The target is a helix-turn-helix domain-containing protein from Corynebacterium.

Target sequence: MKGVSNLKLVDHAEPIAVKSSVAASLIGIAPQTLNNWRVQGKGPKYASVGANLVVYRIADIEAWLDEHVVGGEKP

Starting nanobody, numbered sequentially along the chain: QVQLQESGGGLVQAGGSLRLSCAASGSISSILFMGWYRQAPGKEREQVAGIFRRGGTTYADSVKGRFTISRDNDTVYLQMNSLKPEDTAVYYCAAFSYNPDDIYDLEEYWGQGTQVTVSS

Co-folded model of the target and the binder:
């Protein structure tokens, strides 16, 4: 079953993550607001990459948004 | 590499409804997020609503309960109900796609905008 190496399981095995400024844009808030949330222990889960880079997995942003849906009765 | 075509804007009386559409073409398999943004005269552009590839949604506080974003294949819709004069703006569709050259950043693509005018 080696014939699928060109797919590399990108969508399942290697979840896409984005830097903090991009995550803030996707959520619709200012980057500094998201920085403040990290200090306050709020917002989506994140990870540190090296000393200076914070990243957010797209799946964790979505999960966090699902918890904060207001009036979320959708068809 | 991603092209966005907006439609559905126009003039409507307060309390009315409009439905915006944004059709994506090109390298659409790389799109992770699509959204609607608006810019009123003299104001900065703001996010109205967005939808992730897997279906998660986000909304500005000012439109929650009135606007609904949805997706059907490569087309994203914004249903706008109970419109108010303060919703008057140019509405832009945007797509954010995976960038293999900078894996923690996204490539942004923007439509040309469609005018929504809500008269009192």
């Amino acid at each position: 079953m080696k014939g699928v190496s060109n797919l590399k399981l990108v969508d399942h095995a290697e979840p896409i993550a984005v830097k903090s400024s991009v995550a803030a844009s996707l959520i619709g808030i200012a980057p500094q607001t998201l920085n403040n949330w990290r200090v306050q222990g709020k917002g989506p889960k994140y990870a540190s990459v090296g000393a200076n880079l914070v990243v957010y997995r797209i799946a964790d942003i979505e999960a966090w948004l699902d918890e904060h849906v207001v009036g979320g009765e959708k068809p | 590499q991603v092209q966005l075509q907006e439609s559905g804007g126009g003039l409507v009386q307060a309390g009315g409804s409009l439905r915006l559409s944004c059709a994506a073409s090109g390298s659409i398999s790389s799109i992770l997020f699509m959204g609607w943004y608006r810019q009123a005269p003299g104001k900065e552009r703001e996010q109205v609503a967005g939808i992730f590839r897997r279906g998660g949604t986000t909304y500005a506080d000012s439109v929650k309960g009135r606007f609904t974003i949805s997706r059907d294949n490569d087309t994203v819709y914004l249903q706008m109900n109970s419109l108010k004069p303060e919703d008057t703006a140019v509405y832009y569709c945007a797509a954010f796609s995976y960038n293999p050259d900078d894996i923690y950043d996204l490539e942004e693509y923007w439509g040309q905008g469609t005018q929504v005018t809500v008269s009192s």

All structures and outcomes here are computed predictions, not laboratory measurements.

## Round 1: T58V

Q: What does T58V, in the binder's CDR2 loop, do?

A: It comes out ahead of the start in the prediction and becomes the current lead. Thr58 hydrogen-bonds to the backbone of target Ile27 and rests against target Leu65. Valine trades these contacts for packing against Ile27, while binder Gln47 gains a hydrogen bond to the backbone of target Gly28. A nonpolar side chain may suit this greasy patch better.

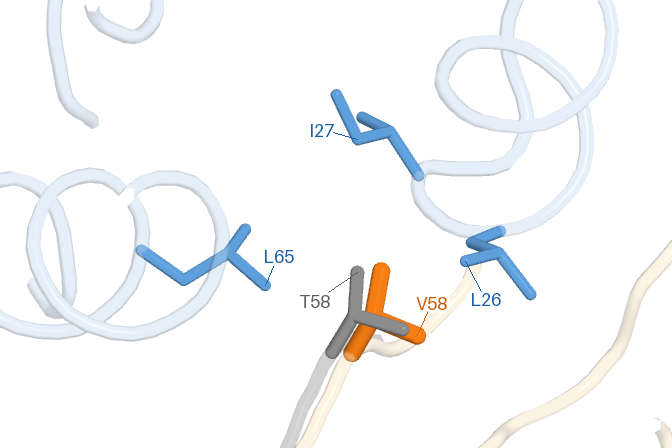
T58V beside target Leu26, Ile27 and Leu65, with the old side chain gray, the new one orange and target residues blue. In every panel, a dashed line is a polar contact in that particular model; the discussion ignores those that don't recur across predictions.

## Round 2: F52I and T57G

Q: How do F52I and T57G, both in CDR2, fare together?

A: The pair ranks far worse and is dropped. Phe52 lies across target Leu26, Ile58, Ile61, Glu62 and Leu65, whereas Thr57 only grazes Leu65. The variant has no reliable predicted placement. Losing the broad aromatic ring could explain this, but so could a loop loosened by glycine.

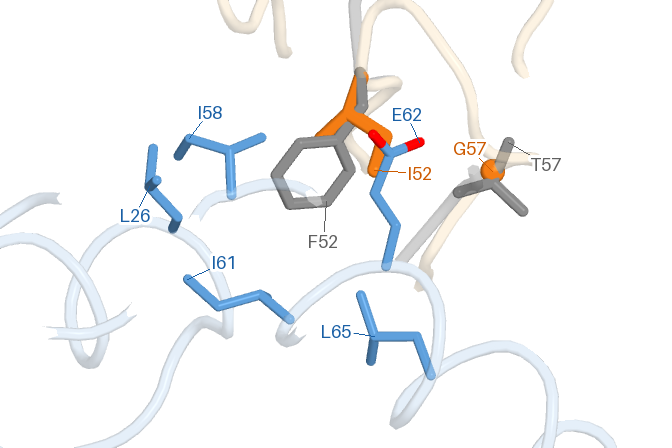
F52I and T57G overlaid on the lead's pose, near target Leu26, Ile58, Ile61, Glu62 and Leu65.

## Round 3: R54G

Q: What happens when R54G removes a CDR2 side chain?

A: The design ranks better and takes over as the current lead. Despite their opposite charges, Arg54 hardly meets target Glu62. Gly54 hydrogen-bonds to it through the backbone, perhaps because glycine lets the loop turn toward the carboxylate.

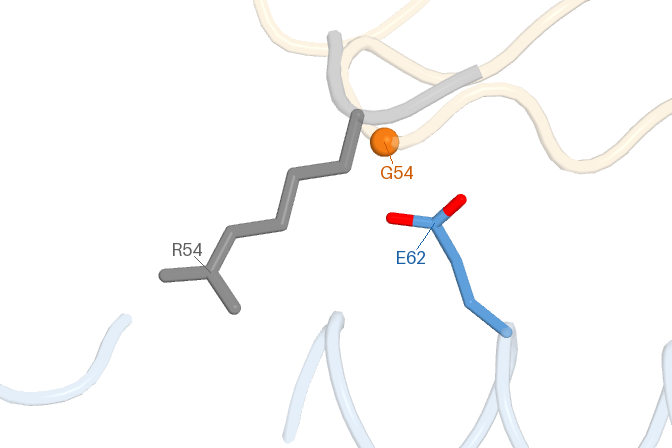
R54G beside target Glu62.

## Round 4: L106K

Q: How does the design respond to L106K in CDR3?

A: It falls far behind in the prediction, so leucine stays. Leu106 nestles against target Val18, Val22 and Leu26, and with lysine the binder cannot be placed with confidence. Burying a charge among these nonpolar residues is probably costly.

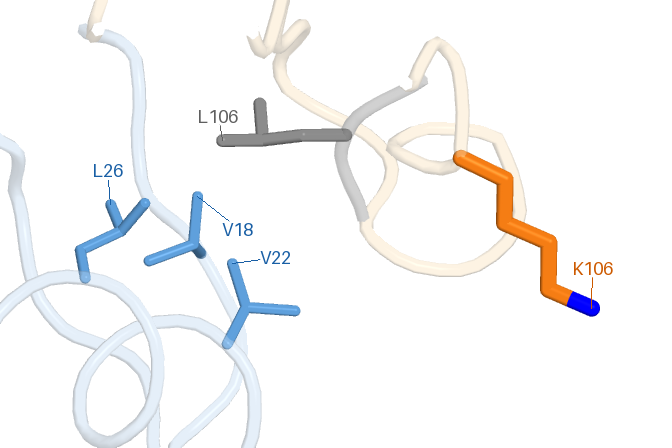
L106K overlaid on the lead's pose, near target Val18, Val22 and Leu26.

## Round 5: G56A and E107K

Q: What comes of pairing G56A in CDR2 with E107K in CDR3?

A: Together they rank better, and both join the current lead. Ala56 keeps glycine's backbone hydrogen bond to target Glu62 and adds packing against Glu62 and Leu65. Binder position 107 has no stable target contact before or after, and binder Gln47 loses its bond to target Gly28. Added packing or altered charge might help, but neither mutation is tested alone.

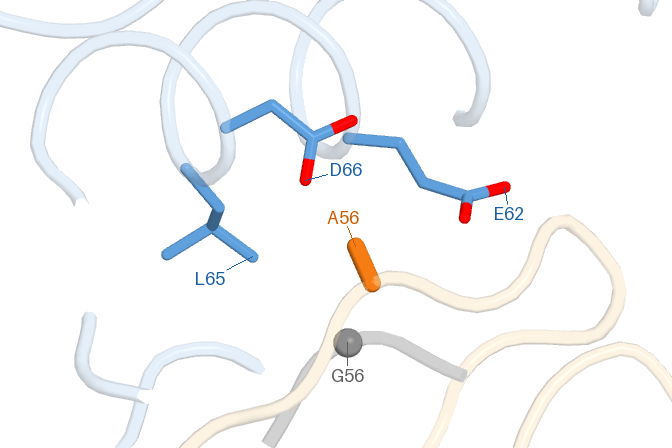
G56A beside target Glu62, Leu65 and Asp66.

## Round 6: Y98T

Q: Where does Y98T, in CDR3, leave the design?

A: It ranks about level with the current lead, which keeps tyrosine. Tyr98 leans on target Ile16, while the shorter threonine just brushes it and the binder shifts position. That contact appears dispensable.

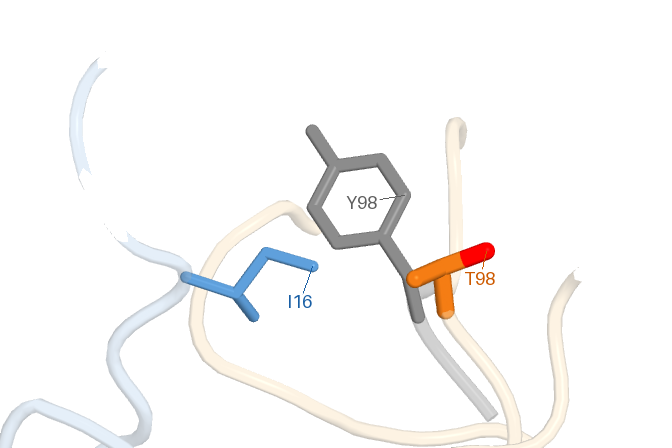
Y98T beside target Ile16.

## Round 7: R53K

Q: What is the effect of R53K in CDR2?

A: The ranking hardly moves, and arginine stays. Arg53 skims target Ile16 and Glu62, and lysine skims only Glu62. With the charge preserved, there is probably little to gain or lose.

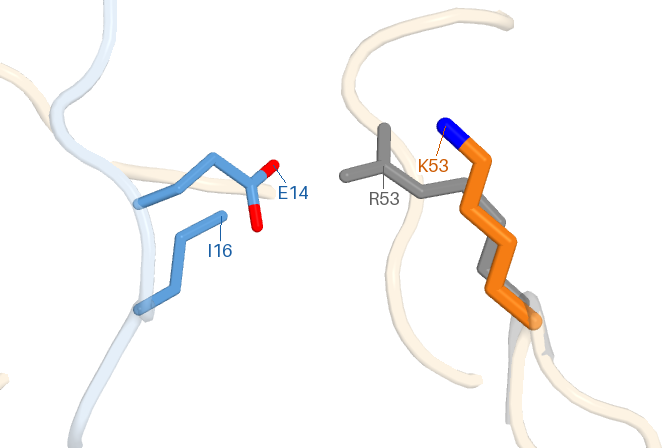
R53K near target Glu14 and Ile16.

## Round 8: Y104Q

Q: How does Y104Q, in CDR3, compare with the current lead?

A: It ranks worse and is set aside. Tyr104 covers target Ala17, Val18, Leu53 and Val55, and its backbone hydrogen-bonds to that of target Lys19. Glutamine keeps the bond but loses Ala17 and Val18, suggesting that the ring's coverage of these strands matters. Binder Gln47 regains its bond to target Gly28, without making up the difference.

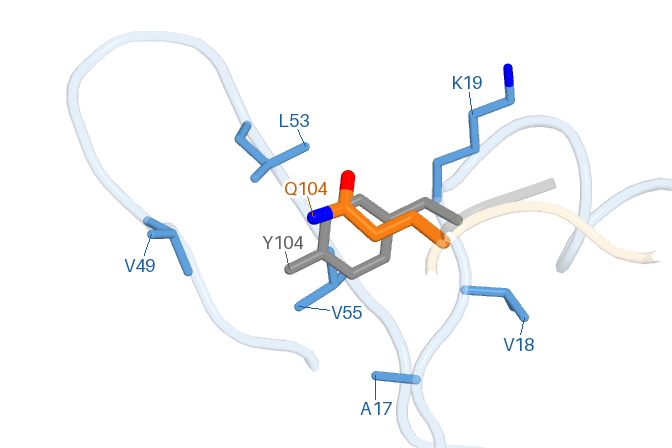
Y104Q among target Ala17, Val18, Lys19, Leu53 and Val55.

## Round 9: G54P

Q: What does G54P do in CDR2?

A: This mutation comes out far behind in the prediction, so glycine remains. Proline touches target Glu62 but lacks the backbone NH that glycine can donate to it. The binder shifts, its Gly55 and Ala56 also lose their bonds to Glu62, and Ala56 leaves target Leu65. Disrupting this cluster likely outweighs the contacts that binder Gln47 gains with target Gly28.

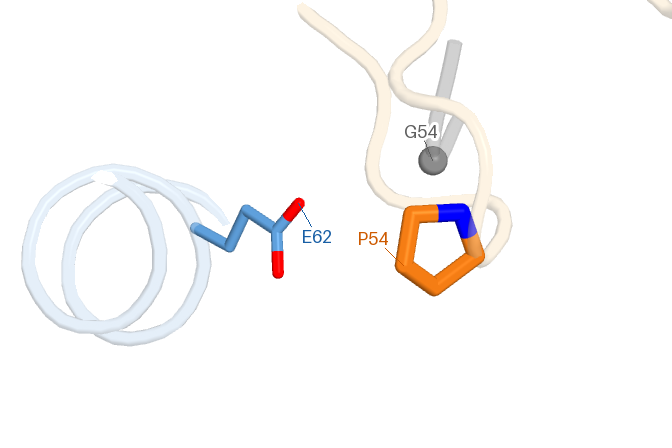
G54P beside target Glu62.

## Round 10: F96G

Q: What follows from F96G in CDR3?

A: The variant ranks far worse and is discarded. Phe96 presses against target Leu26, and with glycine no dependable pose emerges. The ring may both cover Leu26 and support the loop's shape.

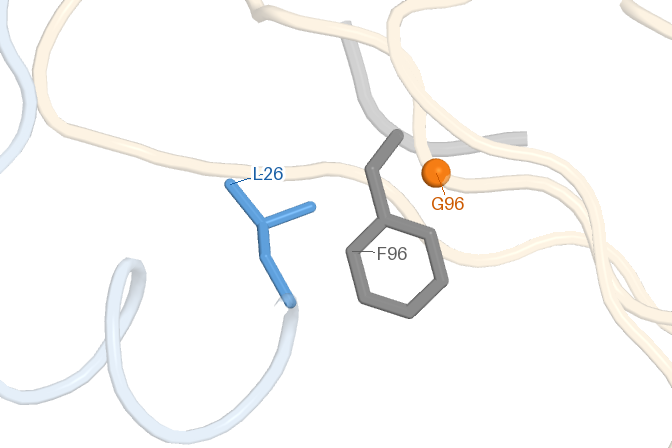
F96G overlaid on the lead's pose, near target Leu26.

## Round 11: G55L

Q: How does G55L fare in CDR2?

A: It roughly ties with the current lead and is not kept. Like glycine, Leu55 bonds to target Glu62 through its backbone, and the larger side chain adds no contact.

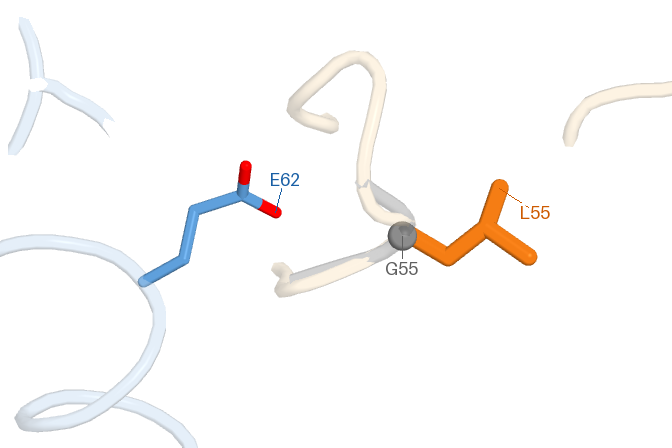
G55L beside target Glu62.

## Round 12: Y104H

Q: What happens with Y104H in CDR3?

A: The two designs rank about the same, and tyrosine stays. Histidine retains the packing against target Val18, Leu53 and Val55 and the backbone bond with Lys19. At target Ala17, a hydrogen bond to the backbone replaces packing. Another flat ring seems able to do tyrosine's job.

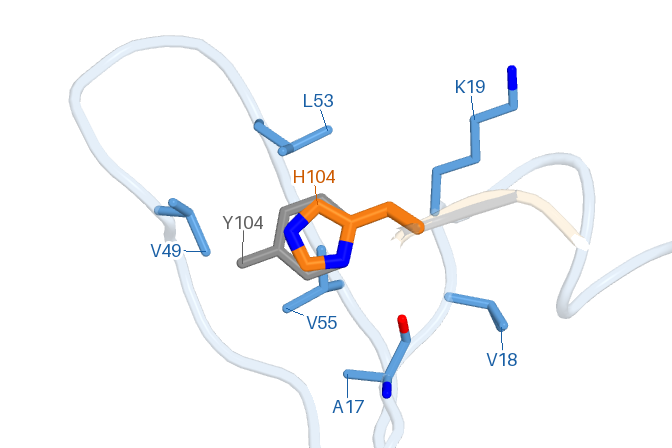
Y104H among target Ala17, Val18, Lys19, Leu53 and Val55.

## Round 13: G55R and L106N

Q: What do G55R in CDR2 and L106N in CDR3 do together?

A: They land far behind in the prediction, and neither is kept. Arg55 preserves the backbone bond to target Glu62. Asn106 only grazes target Ala17, Val18 and Val22, where leucine fits against Val18, Val22 and Leu26. The binder shifts: its Leu32 reaches target Ile58, while its Tyr104 loses target Ala17, Val18 and the Lys19 bond. Trouble from a polar residue at 106 would fit round 4, though this pair cannot isolate the cause.

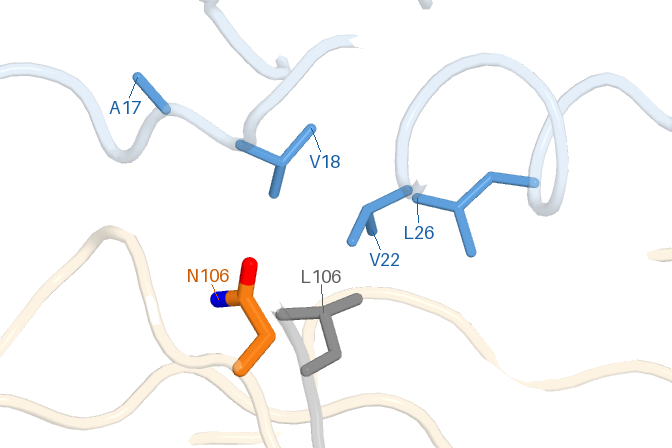
L106N near target Ala17, Val18, Val22 and Leu26.

## Round 14: Y104K

Q: Where does Y104K, in CDR3, rank?

A: It ranks far worse, leaving the current lead unchanged. Like glutamine, lysine keeps target Leu53, Val55 and the Lys19 backbone bond but loses Ala17 and Val18. Binder Asp105 gains packing against Lys19. The steeper fall may reflect a positive charge placed on a nonpolar surface near that target lysine.

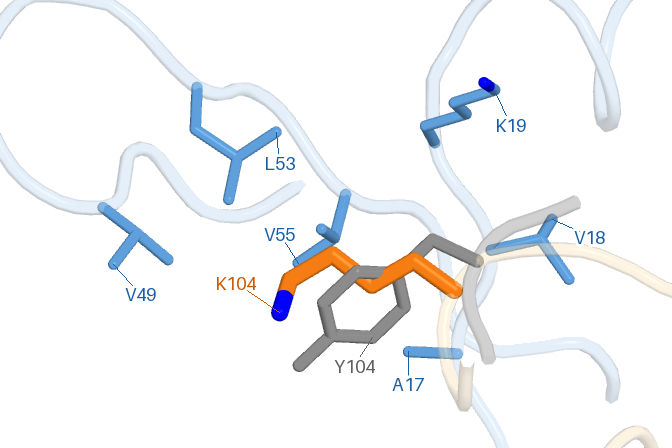
Y104K among target Ala17, Val18, Lys19, Leu53 and Val55.

## Round 15: G55A

Q: What is the result of G55A in CDR2?

A: The prediction is essentially a draw, so glycine stays. The backbone bond to target Glu62 persists, as it does with leucine, suggesting that the side chain matters little here.

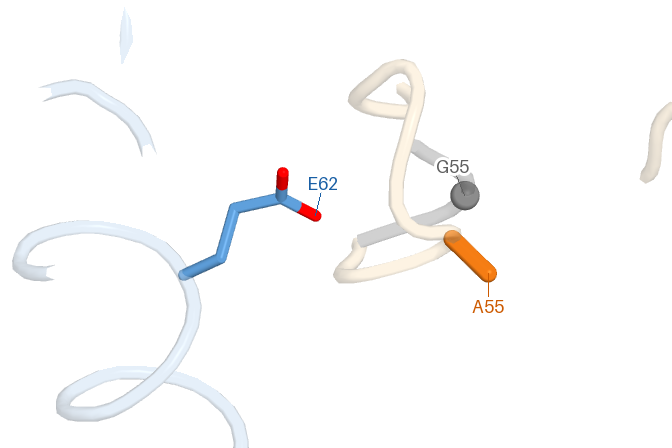
G55A beside target Glu62.

## Round 16: Y104V

Q: How does the design fare with Y104V in CDR3?

A: It comes out behind in the prediction, and tyrosine is retained. Valine keeps the backbone bond and sits against target Val18 and Lys19, but loses Ala17, Leu53 and Val55. Although nonpolar, it seems too short to span the patch.

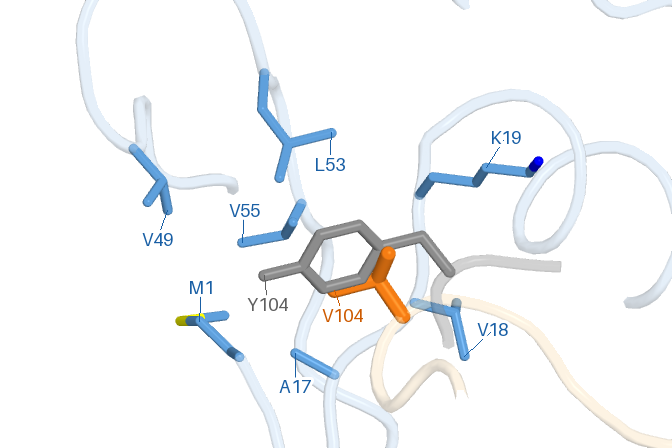
Y104V among target Ala17, Val18, Lys19, Leu53 and Val55.

## The final design

The best design is the lead from round 5, carrying R54G, G56A, T58V and E107K. It ranks far better than the start, and its interface is predicted with confidence.

Final sequence: QVQLQESGGGLVQAGGSLRLSCAASGSISSILFMGWYRQAPGKEREQVAGIFRGGATVYADSVKGRFTISRDNDTVYLQMNSLKPEDTAVYYCAAFSYNPDDIYDLKEYWGQGTQVTVSS

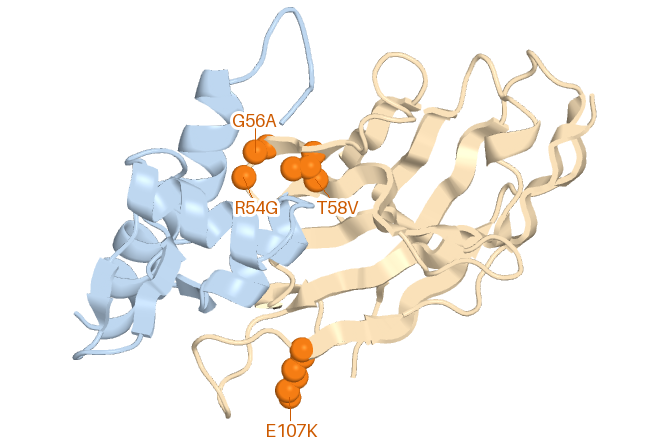
The final complex, with the target pale blue, the binder pale orange and side chains that differ from the start as orange spheres.

## What this target wants

The predictions favor nonpolar cover for the target's helices. Binder Phe33, Phe52, Phe96 and Leu106 gather around target Leu26, while binder Ala56 and Val58 both meet target Leu65 in the final design. On the target's strands, they favor a flat ring at binder position 104, either tyrosine or histidine. Beside it, binder Asp105 forms a salt bridge with target Lys19, though no mutation tests its value.

Target Glu62 appears best served by backbone hydrogen bonds from binder positions 54 to 56, with glycine the best residue tried at 54. Binder positions 53, 55 and 98 tolerate the single mutations tried.

The predictions argue against proline at binder position 54, glycine at 96, lysine at 106, and glutamine, valine or especially lysine at 104. Isoleucine at 52 and asparagine at 106 also look risky, although each appears only alongside a second mutation.